Interviewer: What is the target?

Designer: A Bacteroidota protein containing a secretion system C-terminal sorting domain. The binder is an antibody Fv, and its site spans strands and neighbouring loops.

Interviewer: The target sequence is: MKQAIILSFLTLLLYVNVQAQDATNAVKVFPNPATNVVNIIGLLNTSTAQITIRDINGNQVLHHQWRIKNNALNIPISNLKKGIYLISIRSDLQTIQRKFYKQ

The starting design is: VH: QVQLVQSGAEVKKPGASVKVSCKASGYTFTDRNIHWVRQAPGQGLEWMGRIAPEDGDTKYAPRLQDRVTMTRDTSTSTVYMELSSLRSEDTAVYYCASMKLPTDYWGQGTTVTVSS VL: DVVMTQSPLSLPVTLGQPASISCKSSQSLLDSYGNIVLNWFQQRPGQSPRRLIYQASSRAPGVPDRFSGSGSGTDFTLKISRVEAEDVGVYYCLQLSEDLTLFGQGTRLEIK

The predicted pose of the binder on its target:
């Protein structure tokens, strides 16, 4: 996310944008709605991450431990029923929660 | 409740090795990495390395990588840290810790004294 | 070589007054996706360390809201809005990532 300014103002705006991204985290989940797969990008690579998907009733419908490589995960969801889900990803490095809709 | 319980204090001579254990309970052992951090008397914290218990994958601090070995035994939910070729500057309290966000758990510390 | 420098190394504070601790890294702690790996830990006398702050500004569970973290890139700050007697101890910043894990040298907070 860049705004066109002279070099010194660009450096300042990069600091501001970096601060804003720290507050909002750039991790994205797509497609949403999802049909067969949900993709998650912008993750920190790590040897051990716990991935949990819960339905609206709090039931755990997926629980896996994965190594994160290439800053991404691709999760098959074809077997999930239609509805809203919460995905949680936890590691030594970050903790992320996102919603997605299964169609 | 999560607990990390470490083995007792050790006194060693220079050139020996020490092996400190860290027994985990209250959670699924393979779900959390274990880090080792040491603290010499009056000094700050020094990260030594970490082990992933599921497959035994390790990363070590570059300063120690030639002398440190971390292993685990999944049947006893225990992680081990072995430091070889001990020197007097290895005298420290050695901690094991689980640092998976957002909560951390620490062992009680193990004092290792290296003296002639 | 990456260096994590804390200042001050010793911080005497009057009870009820604010305290501020700086941590500076020689290289940026921000990845290309906007993730940041800066943590703050507290070690009270005679105790194991505990995390206060993760991801530069998020409080760990059970940490009082008088503790706050800020900063990005290379410059980070831990603030205590009103120092209490239980806050005595040593405070460490920690970079924790798959590529590099390194503590700052620590800041000793004392009540005057």
């Amino acid at each position: 996310m860049k705004q066109a300014i002279i070099l010194s103002f660009l450096t300042l705006l990069l600091y501001v944008n970096v601060q804003a991204q720290d507050a909002t985290n750039a991790v994205k989940v797509f497609p949403n709605p999802a049909t067969n797969v949900v993709n998650i990008i912008g993750l920190l690579n790590t040897s051990t991450a716990q991935i949990t998907i819960r339905d609206i009733n709090g039931n755990q419908v997926l629980h896996h431990q994965w190594r994160i490589k290439n800053n991404a995960l691709n999760i098959p969801i074809s077997n999930l029923k239609k509805g809203i889900y919460l995905i949680s990803i936890r590691s030594d490095l970050q903790t992320i929660q996102r919603k997605f809709y299964k169609q | 409740q999560v607990q990390l319980v470490q083995s007792g204090a050790e006194v060693k001579k220079p050139g020996a090795s020490v092996k400190v254990s860290c027994k985990a309970s209250g959670y699924t052992f393979t779900d959390r990495n274990i880090h080792w951090v040491r603290q010499a008397p009056g000094q700050g914290l020094e990260w030594m390395g970490r082990i992933a218990p599921e497959d035994g994958d390790t990363k070590y601090a570059p300063r120690l990588q030639d002398r440190v070995t971390m292993t685990r035994d999944t049947s006893t939910s225990t992680v081990y840290m072995e430091l070889s070729s001990l020197r007097s500057e290895d005298t420290a309290v050695y901690y094991c810790a689980s640092m998976k966000l957002p909560t951390d758990y620490w062992g009680q510390g193990t004092t290792v004294t290296v003296s002639s | 070589d990456v260096v994590m420098t804390q200042s001050p190394l010793s911080l005497p504070v009057t009870l009820g007054q604010p305290a501020s601790i700086s941590c500076k890294s020689s290289q940026s702690l921000l990845d290309s996706y906007g993730n940041i790996v800066l943590n703050w830990f507290q070690q009270r006398p005679g105790q194991s360390p505990r995390r206060l702050i993760y991801q530069a500004s998020s409080r760990a569970p059970g940490v009082p809201d008088r503790f706050s973290g800020s900063g990005s890139g290379t410059d980070f700050t831990l603030k205590i809005s009103r120092v209490e007697a239980e806050d005595v101890g040593v405070y460490y910043c920690l970079q924790l990532s798959e590529d590099l894990t390194l503590f700052g040298q620590g800041t000793r907070l004392e009540i005057k």

How do they meet?

Designer: VH lies against the target's Ser47, Thr48, Gln50, Gln65 and the stretch from Arg90 to Thr95, which VL also reaches, along with the loop around Leu44. Numbering is sequential along each chain, and residues without VH or VL belong to the target. All structures and outcomes here come from comparing computed models, not from measurement.

Interviewer: The first trial changes VL tyrosine 33 to glutamine and VL asparagine 35 to tyrosine. What happens?

Designer: The pair is predicted to impair binding. VL Tyr33 originally rests against Gly42 and Asn71, while VL Asn35 hydrogen-bonds to Gln94 and the Gly42 backbone. The variant has no reliable placement, so its contacts are unknown.

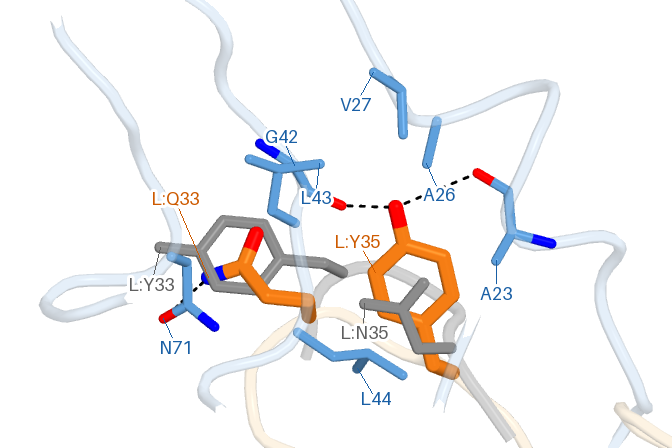
VL tyrosine 33 to glutamine and asparagine 35 to tyrosine near Gly42, Leu44 and Asn71, with old side chains gray, new ones orange and target residues blue. Dashes in these pictures mark polar contacts in a single prediction; the text follows the consensus of the predictions, so the two can differ.

Interviewer: And VH asparagine 33 to histidine with VH aspartate 55 to isoleucine?

Designer: The calculation disfavors them. VH Asn33 hydrogen-bonds to Ser47, Thr48 and Asp92, and VH Asp55 forms a salt bridge with Arg67 that isoleucine cannot make. The new pose is uncertain, and either substitution could be responsible.

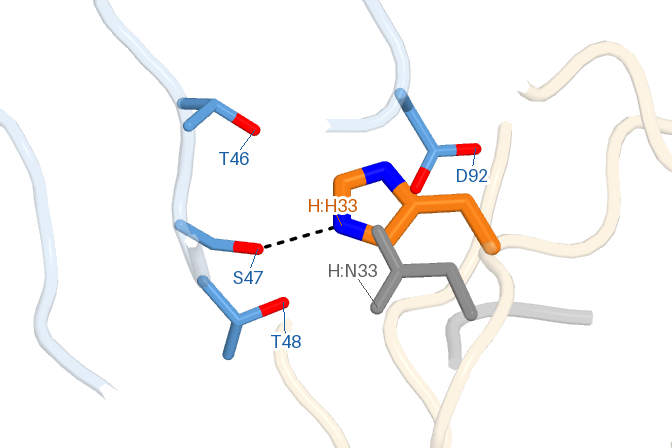
VH asparagine 33 to histidine beside Ser47, Thr48 and Asp92.

Interviewer: What about VL glutamate 98 to aspartate?

Designer: Predicted binding suffers. VL Glu98 leans on Thr46, and a shorter side chain may not reach, though no dependable pose confirms that.

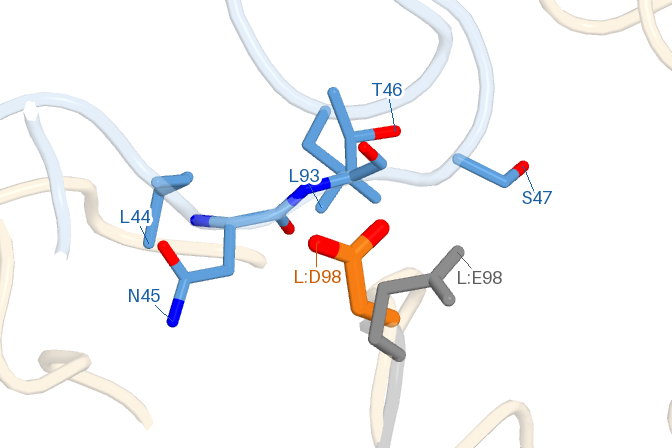
VL glutamate 98 to aspartate near Thr46, overlaid on the earlier pose.

Interviewer: VH aspartate 55 to glutamate with VH leucine 101 to histidine?

Designer: This is disfavored, and the model cannot place it confidently. Glutamate keeps the charge that pairs with Arg67 but lengthens the side chain. VH Leu101, in CDR-H3, lies along Asp92 to Thr95, where a polar ring may fit less well.

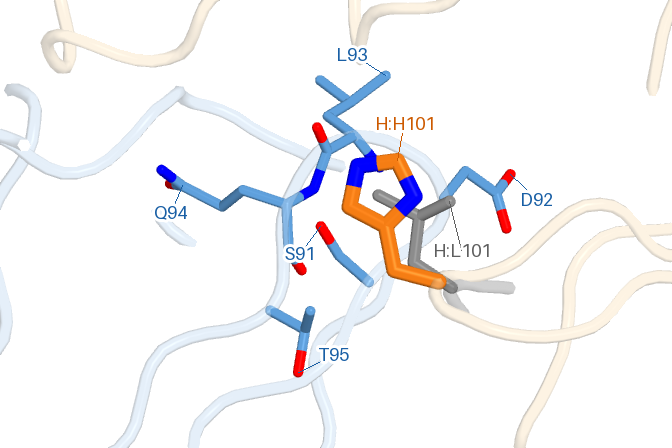
VH leucine 101 to histidine along Ser91 to Thr95, overlaid on the earlier pose.

Interviewer: Next comes VH aspartate 31 to histidine with VL leucine 96 to isoleucine.

Designer: Predicted binding is essentially unchanged. VH His31 settles against Gln65 and VL Ile96 adds contact with Leu93, but VH Asn33 loses its bond to Ser47. The starting design stays.

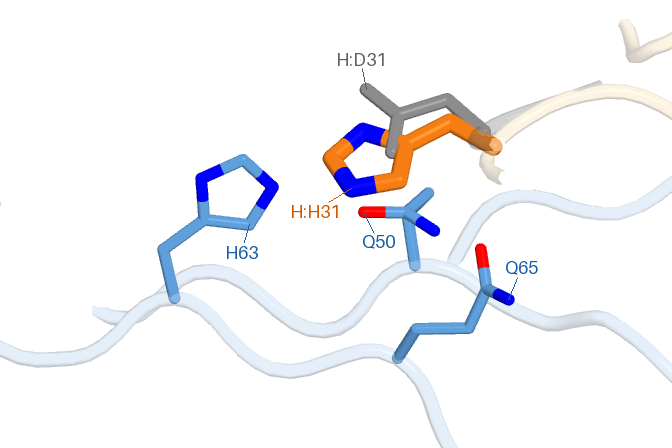
VH aspartate 31 to histidine near Gln50, His63 and Gln65.

Interviewer: VL valine 37 to isoleucine with VL glutamate 98 to proline?

Designer: The calculation goes against them and gives no trustworthy pose. VL Val37 only grazes Leu44. Proline replaces the side chain touching Thr46 and could constrain CDR-L3.

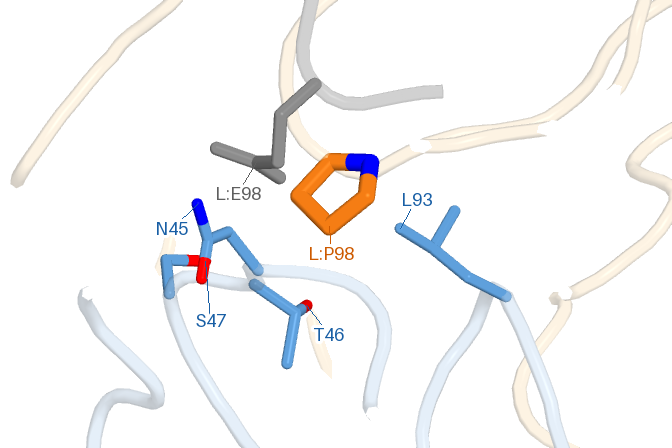
VL glutamate 98 to proline near Thr46, overlaid on the earlier pose.

Interviewer: How does VH alanine 52 to threonine fare?

Designer: It is predicted to improve binding and becomes the best design so far. In CDR-H2, alanine hardly reaches Ser47 and Thr48, whereas threonine packs against both and hydrogen-bonds to Ser47. Filling that polar gap apparently outweighs bonds lost elsewhere to Thr48 and Gln65.

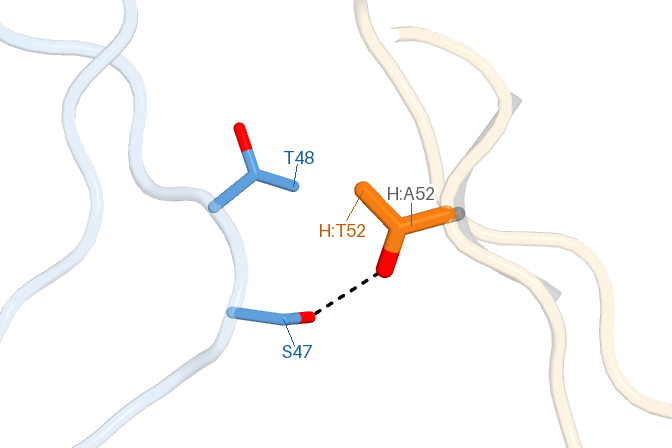
VH alanine 52 to threonine beside Ser47 and Thr48.

Interviewer: Building on that, VH aspartate 31 to glutamate with VL tyrosine 54 to glutamate?

Designer: The calculation favors the pair, so both carry forward. The longer VH Glu31 moves from Gln65 to Gln50, while VH Thr30 and VH Glu54 regain bonds to Gln65. However, the VL framework substitution gives up packing on Thr95, and VH Lys100 loses bonds to Gln50 and Asp92. Neither substitution can be credited alone.

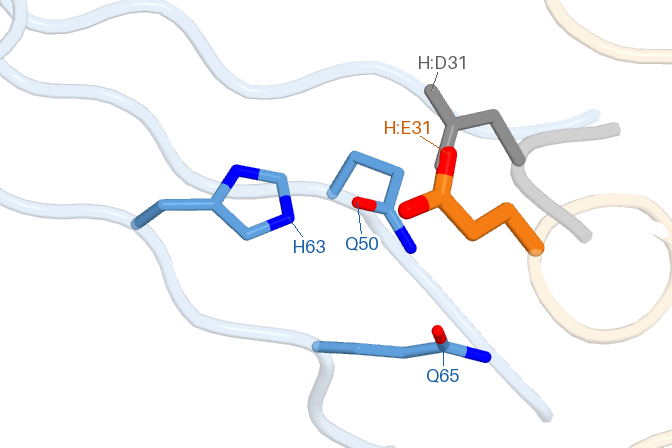
VH aspartate 31 to glutamate near Gln50, His63 and Gln65.

Interviewer: VL valine 37 to aspartate with VL glutamine 55 to leucine?

Designer: They are predicted to impair binding severely. VL Val37 now packs against Leu44, while VL Gln55 only brushes Leu44 and Gln94. A charge beside leucine is plausibly costly, but the pose is unresolved.

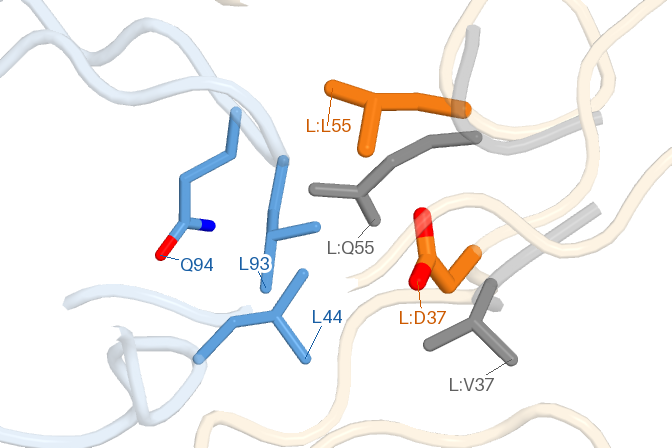
VL valine 37 to aspartate and glutamine 55 to leucine near Leu44 and Gln94, overlaid on the earlier pose.

Interviewer: VH lysine 100 to methionine with VL leucine 96 to alanine?

Designer: These are strongly favored and join the best design so far. VH Met100 keeps lysine's packing on Gln50, Arg90 and Ser91, and its backbone bonds to Arg90, as does that of VH Leu101. VL Ala96 largely withdraws from Leu93. Removing a positive charge beside Arg90 may help, although the effects are not separated.

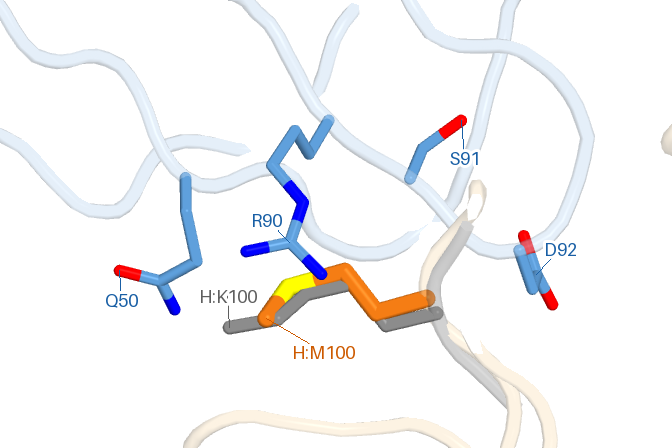
VH lysine 100 to methionine among Gln50, Arg90 and Ser91.

Interviewer: What does VL glycine 34 to proline do?

Designer: It greatly impairs predicted binding. Glycine just touches Ala26, while the proline variant adopts another pose, skimming Phe30 and Asn39. CDR-L1 may need a backbone shape that glycine allows.

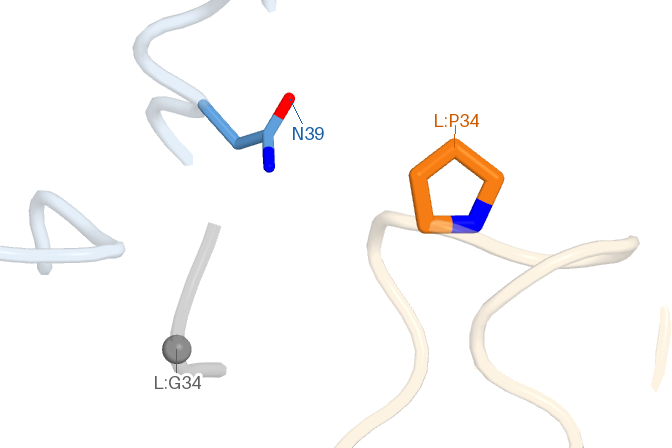
VL glycine 34 to proline near Asn39, with the old binder overlaid on the new pose.

Interviewer: And VL glycine 34 to valine with VL serine 58 to arginine?

Designer: The calculation disfavors this trial. VL Val34 meets Asn71 and VL Arg58 bonds to the Thr95 backbone, but VL Tyr33 leaves Gly42 and Asn71, and VH Thr103 loses its bond to Arg90. The new contacts seem to displace more useful ones.

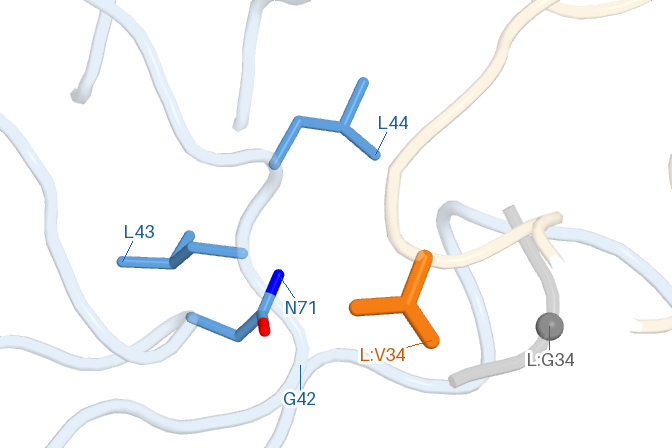
VL glycine 34 to valine near Gly42 and Asn71, with the old binder overlaid on the new pose.

Interviewer: VH asparagine 33 to histidine again, now with VH glutamate 54 to aspartate?

Designer: Binding is predicted to be much weaker. Yet VH His33 keeps the bonds to Ser47 and Asp92, and VH Asp54 still bonds to Gln65. VH Arg50 loses its bond to Ser47, but the contacts hardly explain so large a drop.

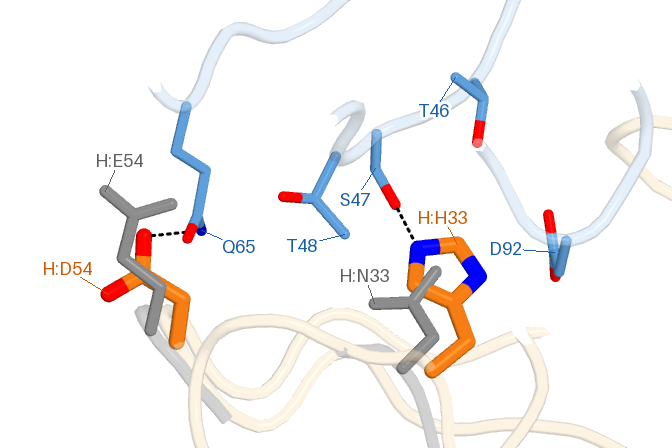
VH asparagine 33 to histidine and glutamate 54 to aspartate near Ser47, Asp92 and Gln65.

Interviewer: VH aspartate 57 to asparagine with VL glutamate 54 to aspartate?

Designer: The calculation is indifferent, so neither is kept. Before and after, these positions only skim Ser47 and Thr95, respectively. The bond from VH Arg50 to Ser47 disappears here too, suggesting it is dispensable.

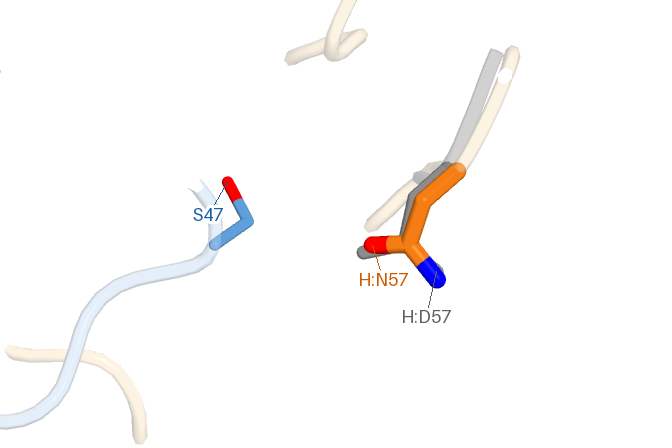
VH aspartate 57 to asparagine beside Ser47.

Interviewer: VH glutamate 31 to arginine with VL asparagine 35 to threonine?

Designer: They are heavily disfavored, with no reliable pose. Arginine reverses the charge at the Gln50 contact, and threonine may be too short to bridge Gly42 and Gln94.

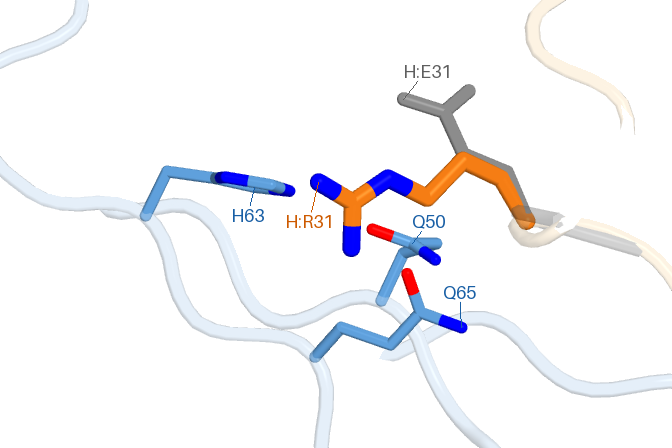
VH glutamate 31 to arginine near Gln50 and Gln65, overlaid on the earlier pose.

Interviewer: What about VL asparagine 35 to tyrosine by itself?

Designer: It is predicted to impair binding sharply. Asparagine's bonds to Gly42 and Gln94 and its packing on Leu44 give way to contact with Phe30. The pose shifts, and VH Met99 and VH Leu101 come off Asp92. A compact amide probably fits where a ring cannot.

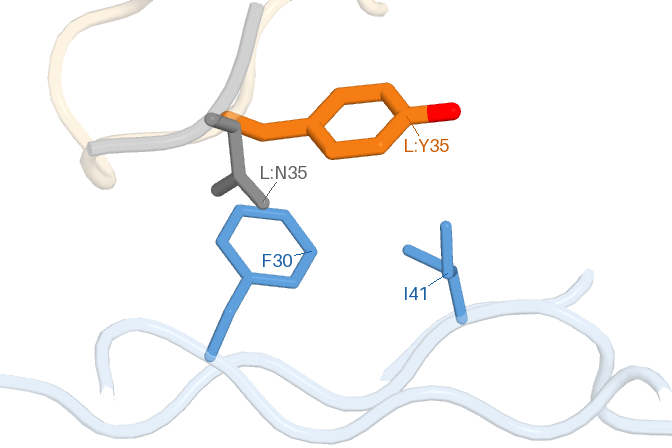
VL asparagine 35 to tyrosine near Phe30 and Ile41, with the old binder overlaid on the new pose.

Interviewer: VH leucine 101 to glycine with VL serine 57 to arginine?

Designer: The calculation strongly disfavors them. VH Gly101 keeps the backbone bonds to Arg90 and Ser91 but loses the packing along Asp92 to Thr95, and VL Arg57 scarcely reaches Ala23. Backbone bonds seem insufficient without leucine's bulk.

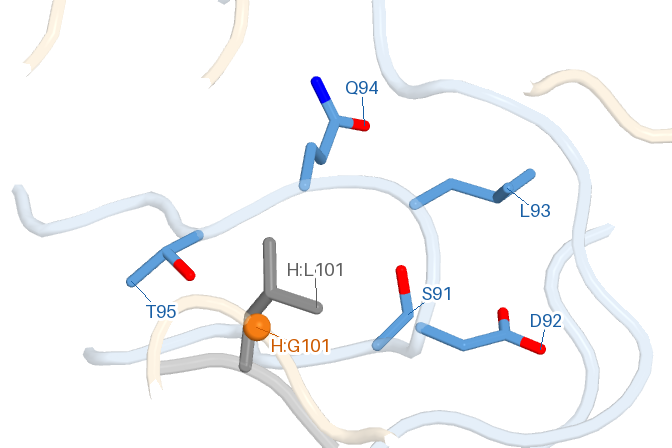
VH leucine 101 to glycine along Ser91 to Thr95.

Interviewer: Which design is best overall?

Designer: The one carrying VH Glu31, Thr52 and Met100 with VL Glu54 and Ala96. Its modelled interface is confident, and it is predicted to bind far better than the start.

Its sequence is: VH: QVQLVQSGAEVKKPGASVKVSCKASGYTFTERNIHWVRQAPGQGLEWMGRITPEDGDTKYAPRLQDRVTMTRDTSTSTVYMELSSLRSEDTAVYYCASMMLPTDYWGQGTTVTVSS VL: DVVMTQSPLSLPVTLGQPASISCKSSQSLLDSYGNIVLNWFQQRPGQSPRRLIEQASSRAPGVPDRFSGSGSGTDFTLKISRVEAEDVGVYYCLQASEDLTLFGQGTRLEIK

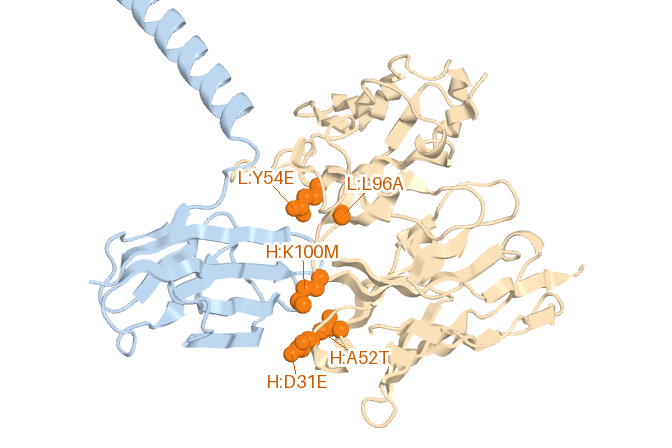
The final complex, with the target pale blue, the binder pale orange and substituted side chains as orange spheres.

Interviewer: So what does this target want from a binder?

Designer: The predictions favor backbone bonds from CDR-H3 to Arg90 and Ser91, with long, uncharged side chains at VH Met100 and VH Leu101. They favor polar partners for Asp92 at VH Asn33 and VH His35, a small hydroxyl side chain at VH 52 for Ser47, and VH Glu31 and VH Glu54 facing Gln50 and Gln65. Around Gly42 and Leu44, they favor aromatic VL Tyr33, flexible VL Gly34, the amide of VL Asn35 and nonpolar VL Val37.

On their own, proline at VL 34, tyrosine at VL 35 and aspartate at VL 98 are disfavored. The case against histidine at VH 33, charge at VL 37 and replacing VH Leu101 is less certain, because it rests on paired substitutions.